Antibody swaps against a DNA-packaging protein

The surface that the antibody Fv covers on this DNA-packaging protein consists of two loops and the helices beside them, with hydrophobic side chains lying among charged ones. Every structure here is a model, and each verdict on binding, whether stronger, weaker or unchanged, comes from computation rather than measurement.

Target sequence: MALIDDVKLSLRIKTDAFDDEINPLIEACKIDLKLAGVNVIEETDPLIKRAVILYAKANFGYSEDSEKYKIAYDMQKNSLALSQKYNTIAATTTETIV

Starting design: VH: QVQLQESGPGLVKPSETLSLTCTVSGGSVSTRNQLWGWIRQPPGKGLEWIGSILATGKTFYNPSLKSRVTISVDTSKNQFSLKMNSMTAADTAVYYCARARVYYDFESGSDHTVIFDYWGQGTLVTVSS VL: QSALTQPPSVSGAPGQRVAISCTGSSAYIGDDKDVHWYQQLPRTAPKLLIYGNNKRPSGVPDRFSGSQSGTSASLVITGLQPEDEADYFCQSFDNDKVLVVFGTGTKVTVL

The predicted pose of the binder on its target:
């Protein structure tokens, strides 16, 4: 199942009509993760999926809960950025769990 | 605050093409996840959705009108437009432009929907010889 | 694609309660389908009154309430006031086909 399909399921979107708006949002999320130091971004990774879904819930459309999802996304992003599994590709660093 | 204003002719002859423009201020037609729509209301009757356009240029039309309708967006002028071919007396109505937002409530589990949160004042279009 | 059907008119005296139904197929109204309501005062554009079945935008008095059950939605006005005399429209969305549907409209008359 492609990452966009997981995002659409979580947003309860049954149409392809918004794919051209959702795909750039997914890419923006990946860029934001990378800027924060999250360097290992695999679309099949459950925590990467969760981060993308939280980002999408915070930023796609209108919802009274958008701020809660923004906070949850920021927390997930920061946790990933501090984890050695996600913040390095070729070098060993001390892993910190926050 | 988003504001919308319809402009175009108030009188159209039968068989001619209606051309209306909606000018947006206080917001941008390029904003994602919004539908820029046209709705009409014959005098003394209900609302009929004509169609909508996304910032991407993708359009959605009422199936009963689809063969006669074209909606377009002009991002340089912050406008979107309606063209409706082959006008008849039955097309006499007030024409509204409106902005819809994609909305959902994650607590309720409802499917995504659209709400029309800003409307123009409307412009009467009369089809008469 | 099914129309959303509303009674053509309802009436009540000031202070009374009126209810407006909106019925349609399961494609438009159901446990997973939100219904929205618009108020159209005479010679004005429609205004969003209720969204998400039962939520009021800022500035809408709490005497307006909405609900949904089965393939029916309802708008209720309690404490009816003369300024509530208007046309009321429900609206739904077919999120498969990206189609907007408005109800047939209800004129509320304050006696």
């Amino acid at each position: 199942m492609a990452l966009i399909d997981d995002v659409k399921l979580s947003l309860r979107i049954k149409t392809d009509a918004f794919d051209d708006e959702i795909n750039p949002l997914i890419e923006a999320c990946k860029i934001d993760l990378k800027l924060a130091g999250v360097n290992v971004i695999e679309e099949t990774d459950p925590l990467i999926k969760r981060a993308v879904i939280l980002y999408a819930k915070a930023n796609f459309g209108y919802s009274e809960d958008s701020e809660k999802y923004k906070i949850a996304y920021d927390m997930q992003k920061n946790s990933l950025a501090l984890s050695q599994k996600y913040n390095t590709i070729a070098a060993t660093t001390t892993e910190t769990i926050v | 605050q988003v504001q919308l204003q319809e402009s175009g002719p108030g009188l159209v002859k039968p068989s001619e093409t209606l051309s209306l423009t909606c000018t947006v201020s206080g917001g941008s037609v390029s904003t994602r996840n919004q539908l820029w729509g046209w709705i009409r209301q014959p005098p003394g009757k209900g609302l009929e959705w004509i169609g909508s356009i996304l910032a991407t240029g993708k359009t959605f039309y009422n199936p009963s009108l689809k063969s006669r309708v074209t909606i377009s967006v002009d991002t340089s002028k912050n406008q979107f437009s309606l063209k409706m071919n082959s006008m008849t007396a039955a097309d006499t109505a007030v024409y509204y432009c409106a902005r819809a937002r994609v909305y959902y409530d994650f607590e309720s589990g409802s499917d995504h929907t659209v709400i029309f949160d800003y409307w123009g004042q409307g412009t009467l279009v009369t089809v008469s010889s | 694609q099914s129309a959303l059907t509303q009674p053509p008119s309802v009436s009540g005296a000031p202070g009374q309660r009126v209810a407006i139904s909106c019925t349609g197929s399961s494609a438009y109204i159901g446990d997973d389908k939100d219904v929205h309501w618009y108020q159209q005062l005479p010679r004005t554009a429609p205004k969003l009154l209720i969204y998400g079945n039962n939520k009021r935008p800022s500035g809408v008095p709490d005497r307006f309430s909405g609900s949904q059950s089965g393939t029916s939605a309802s708008l209720v006005i309690t404490g009816l006031q003369p300024e509530d005399e208007a046309d009321y429209f429900c609206q739904s969305f077919d999120n498969d086909k990206v189609l907007v549907v408005f109800g047939t409209g209800t004129k509320v008359t304050v006696l």

H: and L: mark heavy- and light-chain residues, numbered sequentially along each chain, and target residues have no prefix. One target loop runs from R12 to F18, the other from F60 to D65. At the start, CDR-H3 touches both, CDR-H1 and CDR-H2 lie near E21, and the light chain reaches T15 and E64. Each step is compared with the baseline, the best design so far.

Step 1. What happens when CDR-L3 takes the swaps L:N95R/L:D96W? Result: The pair underperforms in silico and is dropped. The original residues only graze the target, while both larger replacements rest against K14. However, the salt bridge from H:D111 to K14 disappears. Trading an acid for a base next to a lysine may be unfavorable, though the two swaps cannot be separated here.

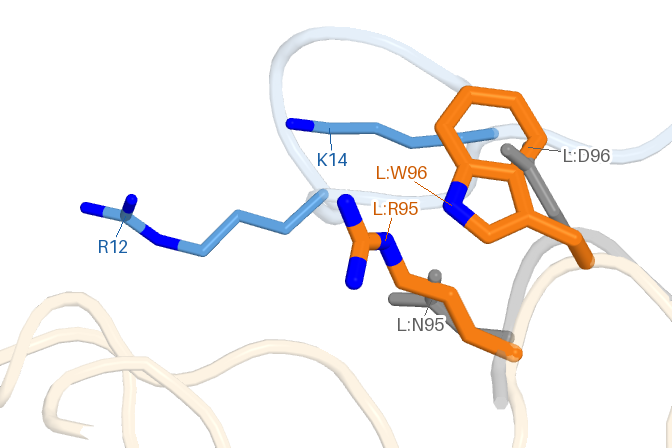
L:N95R/L:D96W is shown near R12 and K14, with old side chains in gray, new ones in orange and target residues in blue. Dashes in these pictures mark polar contacts in a single prediction; the discussion ignores those that don't recur across predictions.

Step 2. How does L:D96L fare by itself? Result: It draws level in silico, so the baseline stands. Leucine lies against K14, which the aspartate hardly reached. Covering this lysine with a nonpolar group seems to be worth little.

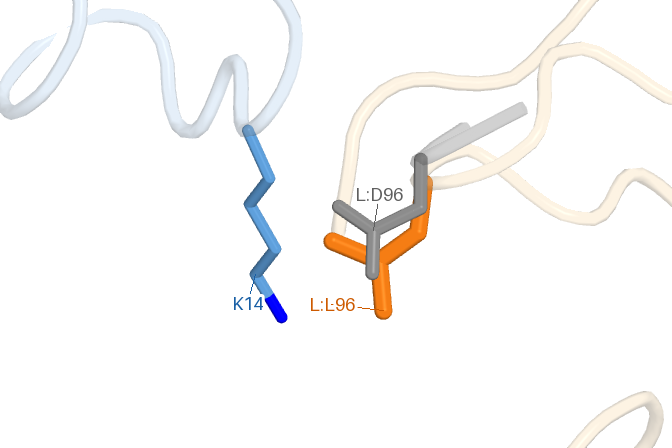
L:D96L is shown beside K14.

Step 3. What comes of H:R32I/H:H112Y, in CDR-H1 and CDR-H3? Result: This design outperforms the baseline by a wide margin in silico and replaces it. Isoleucine settles against E21, which the arginine only brushed. Tyrosine keeps the histidine's contacts with I13 and F18 but gives up its hydrogen bond to the R12 backbone. Nearby, H:V102 gains contact with G61 and H:Y104 bonds to the L11 backbone, while the H:D111 salt bridge to K14 is lost. A closer fit may explain the gain, but neither swap can claim it alone.

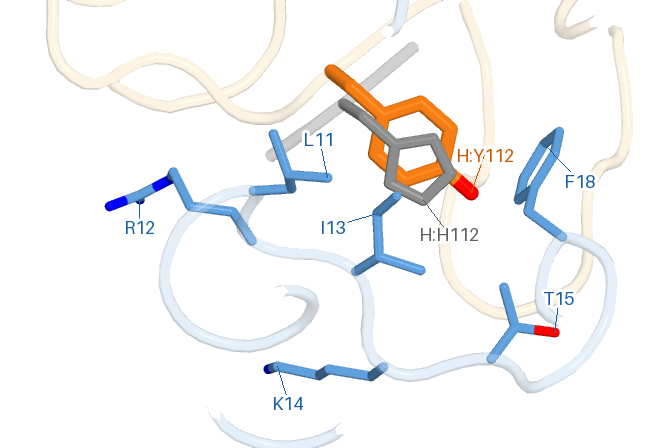
H:H112Y is shown with L11, R12, I13, K14, T15 and F18.

Step 4. What does H:F106P do within CDR-H3? Result: It underperforms badly in silico and is discarded. The phenylalanine touches L11, K57, S63 and Y69, whereas proline retains only K57 and Y69. The hydrogen bond from H:Y103 to E64 also goes. Proline probably covers too little of this patch, and its constrained backbone may disturb the loop.

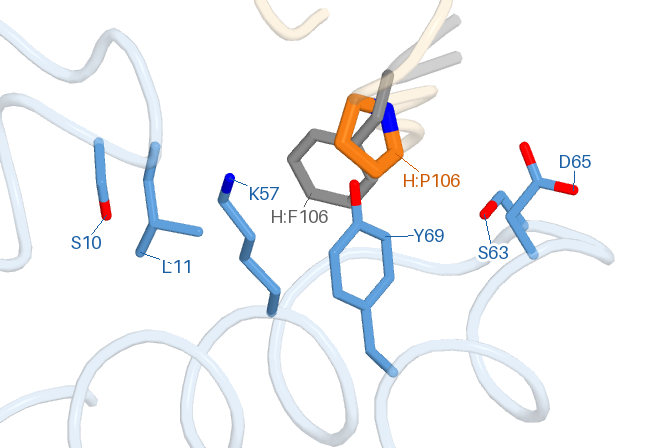
H:F106P is shown with S10, L11, K57, S63, D65 and Y69.

Step 5. And H:Y104L, a little earlier in that loop? Result: Leucine outperforms tyrosine in silico and enters the baseline. It preserves the contacts with L11, F60 and G61, along with the main-chain hydrogen bonds to Y62 and S63. The tyrosine's hydrogen bond to the L11 backbone is lost, and H:Y112 now reaches T15. The site appears to value nonpolar bulk more than a hydroxyl, which is costly to strip of water.

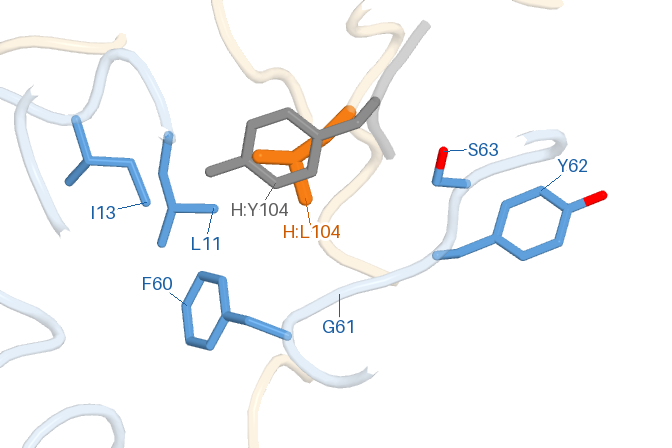
H:Y104L is shown with L11, I13, F60, G61, Y62 and S63.

Step 6. What follows when H:E107A/H:D111Q removes two acids from CDR-H3? Result: The design keeps pace in silico, and the baseline is retained. Alanine ends the glutamate's close approach to the like-charged D65, but also its salt bridge with K68. Glutamine loses the aspartate's bridge to R12 and scarcely meets that residue. Relief from repulsion may cancel the lost attraction, or these charges may simply matter little.

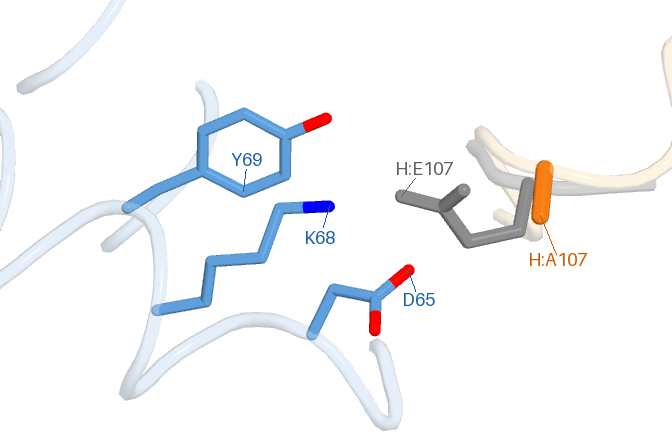
H:E107A is shown near D65, K68 and Y69.

Step 7. How does CDR-H3 respond to H:V102R/H:F106Y? Result: In silico the pair underperforms, and neither swap is kept. Arginine still touches F18, adds F60 and Y62, and forms a salt bridge with E21, but the valine's backbone hydrogen bond to Y62 is gone. Tyrosine keeps L11, K57 and Y69, adding contact with Y62 and a main-chain bond to R12. Meanwhile, H:R101 and H:Y103 both leave Y62. The new contacts may not repay this disturbed grip on Y62.

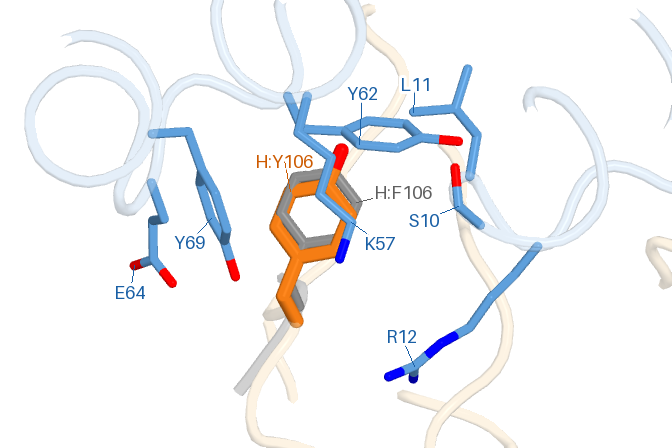
H:F106Y is shown with S10, L11, R12, K57, Y62, E64 and Y69.

Step 8. What is the effect of H:L54V/H:K58Y in CDR-H2? Result: The baseline stays, as this variant underperforms in silico. Valine still meets F18, and tyrosine takes the lysine's place against A17. L:D96 gains a salt bridge to K14, but H:T56 slips off E21 and H:Y112 off T15. The swapped positions keep their partners, so the cost may lie in these neighboring shifts.

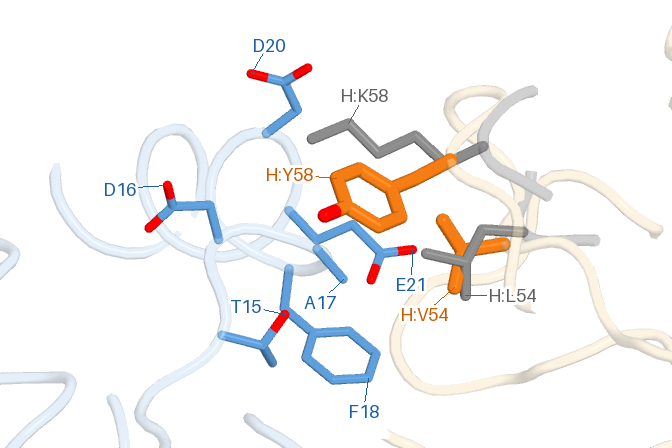
H:L54V/H:K58Y is shown with T15, D16, A17, F18, D20 and E21.

Step 9. What does H:S110A change in CDR-H3? Result: The two designs perform about equally in silico, and serine stays. Alanine makes a main-chain hydrogen bond to R12, with which the serine had little contact. Elsewhere, L:Y51 bonds to Y62, H:D105 moves away from D65, and H:E107 loses its bridge to K68. The serine hydroxyl appears dispensable.

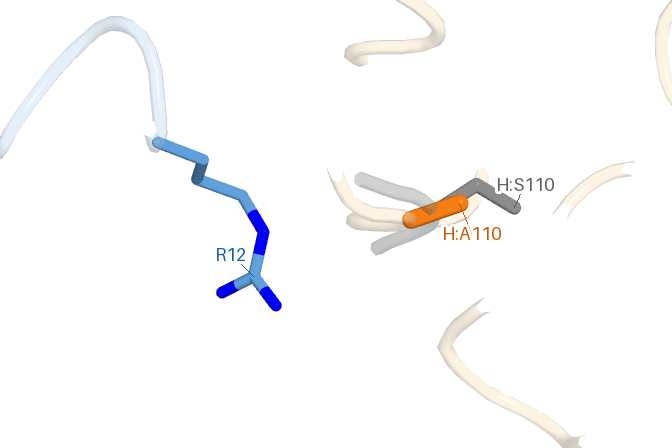
H:S110A is shown beside R12.

Step 10. Where does H:Y103S/H:Y112R leave the design? Result: It underperforms severely in silico and is set aside. Beforehand, H:Y103 lies against Y62 and E64 and hydrogen-bonds to E64, while H:Y112 covers I13, T15 and F18. Afterward, the model finds no reliable placement for the antibody, so new contacts cannot be described. Changing residues that face both target loops at once may be too disruptive.

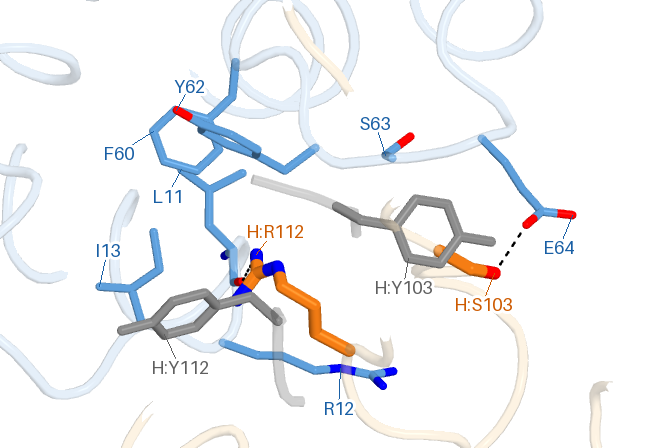
H:Y103S/H:Y112R is shown with L11, R12, I13, F60, Y62, S63 and E64.

Step 11. How do the CDR-H3 swaps H:F106N/H:G109D turn out? Result: They underperform by a large margin in silico and are not carried forward. Asparagine hydrogen-bonds to S63 but abandons the phenylalanine's contacts with L11, K57 and Y69. Aspartate loses the glycine's main-chain bond to R12 and forms no salt bridge in return. H:L104 also pulls away from L11 and F60. As in step 4, uncovering L11 is a plausible cause, though losing a flexible glycine may contribute.

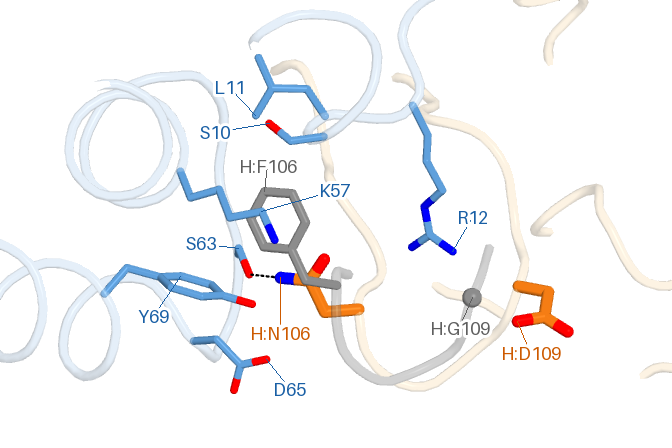
H:F106N/H:G109D is shown with S10, L11, R12, K57, S63, D65 and Y69.

Step 12. What about H:Y112S on its own? Result: Serine roughly matches tyrosine in silico, leaving the baseline as it is. The ring's contacts with I13, T15 and F18 give way to hydrogen bonds with the R12 backbone. H:L35 now meets F18, and H:D111 regains its bridge to K14. Position H:112 seems able to trade surface coverage for hydrogen bonding, which hints, without proving it, that H:R32I mattered more in step 3.

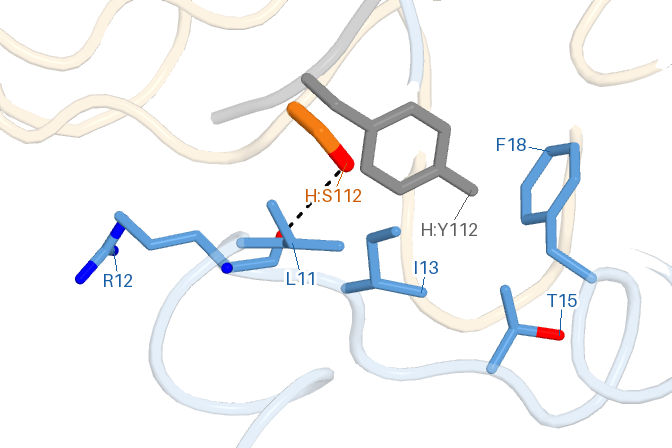
H:Y112S is shown with L11, R12, I13, T15 and F18.

Step 13. What happens with H:T56E/H:L104D, in CDR-H2 and CDR-H3? Result: The design is dropped after underperforming heavily in silico. Threonine rests against D20 and E21, and glutamate brings a negative charge close to both. Aspartate keeps the backbone bond to Y62 but loses the leucine's contacts with L11, F60 and G61 and the bond to S63. Charge repulsion and an acid at a hydrophobic site are both likely costs, in unknown proportions.

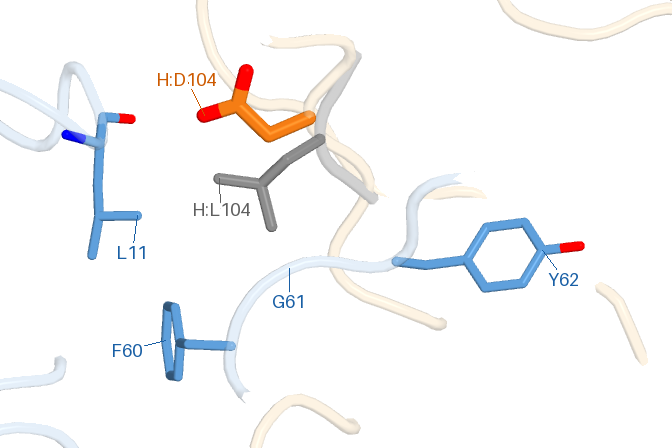
H:L104D is shown with L11, F60, G61 and Y62.

Step 14. How does H:L54V behave without a partner swap? Result: Valine underperforms leucine sharply in silico, so leucine remains. The shorter side chain now hardly reaches F18, and H:T56 again loses E21, although H:L35 gains contact with F18. Leucine's extra length probably helps seat CDR-H2. The milder loss in step 8, where valine still meets F18, suggests that H:K58Y partly compensates.

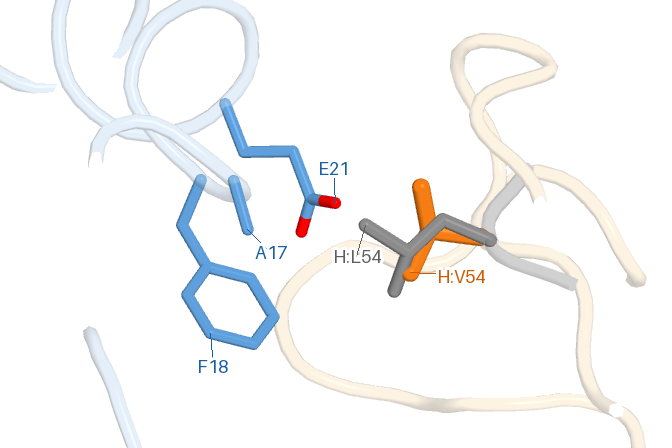
H:L54V is shown near A17, F18 and E21.

Step 15. What comes of H:N33G/H:L104F, in CDR-H1 and CDR-H3? Result: The pair outperforms the baseline in silico and is adopted. Glycine keeps the main-chain hydrogen bond to E21 while giving up the asparagine's contacts with F60 and G61, and neighboring H:I32 now reaches F60. Phenylalanine keeps L11, F60 and the bonds to Y62 and S63, and exchanges G61 for I13. Both swaps may improve nonpolar contact around F60, but their shares are unknown.

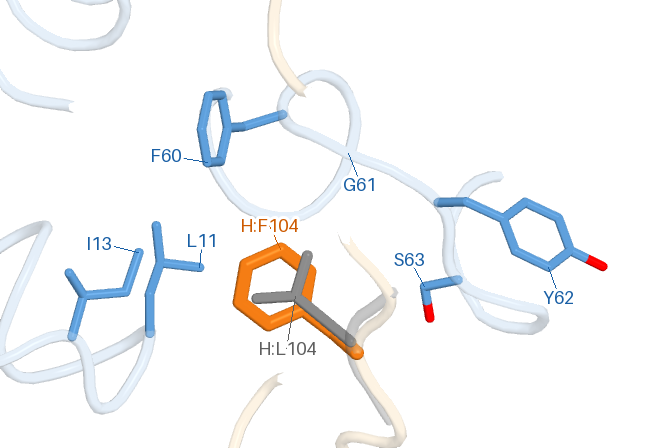
H:L104F is shown with L11, I13, F60, G61, Y62 and S63.

The best design overall carries H:R32I/H:N33G/H:Y104F/H:H112Y. It far outperforms the starting design in silico, and its interface is predicted with confidence.

Final design: VH: QVQLQESGPGLVKPSETLSLTCTVSGGSVSTIGQLWGWIRQPPGKGLEWIGSILATGKTFYNPSLKSRVTISVDTSKNQFSLKMNSMTAADTAVYYCARARVYFDFESGSDYTVIFDYWGQGTLVTVSS VL: QSALTQPPSVSGAPGQRVAISCTGSSAYIGDDKDVHWYQQLPRTAPKLLIYGNNKRPSGVPDRFSGSQSGTSASLVITGLQPEDEADYFCQSFDNDKVLVVFGTGTKVTVL

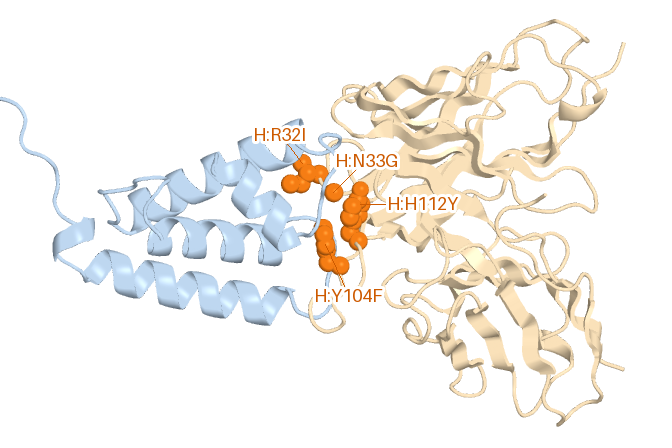
The whole final complex is shown with the target in pale blue, the binder in pale orange and side chains that differ from the start as orange spheres.

What, then, does this target want from a binder? The predictions favor hydrophobic heavy-chain residues over L11, I13, F18 and F60. That means leucine or phenylalanine at H:104, phenylalanine at H:106 and leucine at H:54. They also favor the combination of H:I32, lying against E21, L25 and F60, with glycine at H:33, although neither is tested alone. The best design keeps main-chain hydrogen bonds from H:102 and H:104 to Y62 and from H:109 to R12, with H:Y103 against Y62 and E64. There is more freedom at H:110 and L:96, and H:112 accepts tyrosine or serine.

The predictions argue against proline at H:106 and valine at H:54. On the weaker evidence of paired swaps, they also discourage a small polar residue at H:106, arginine at H:102, and an acid at H:104 or beside D20 and E21. Extra contacts or salt bridges seem to offer little if they unsettle the hydrophobic fit and the backbone pairing with Y62.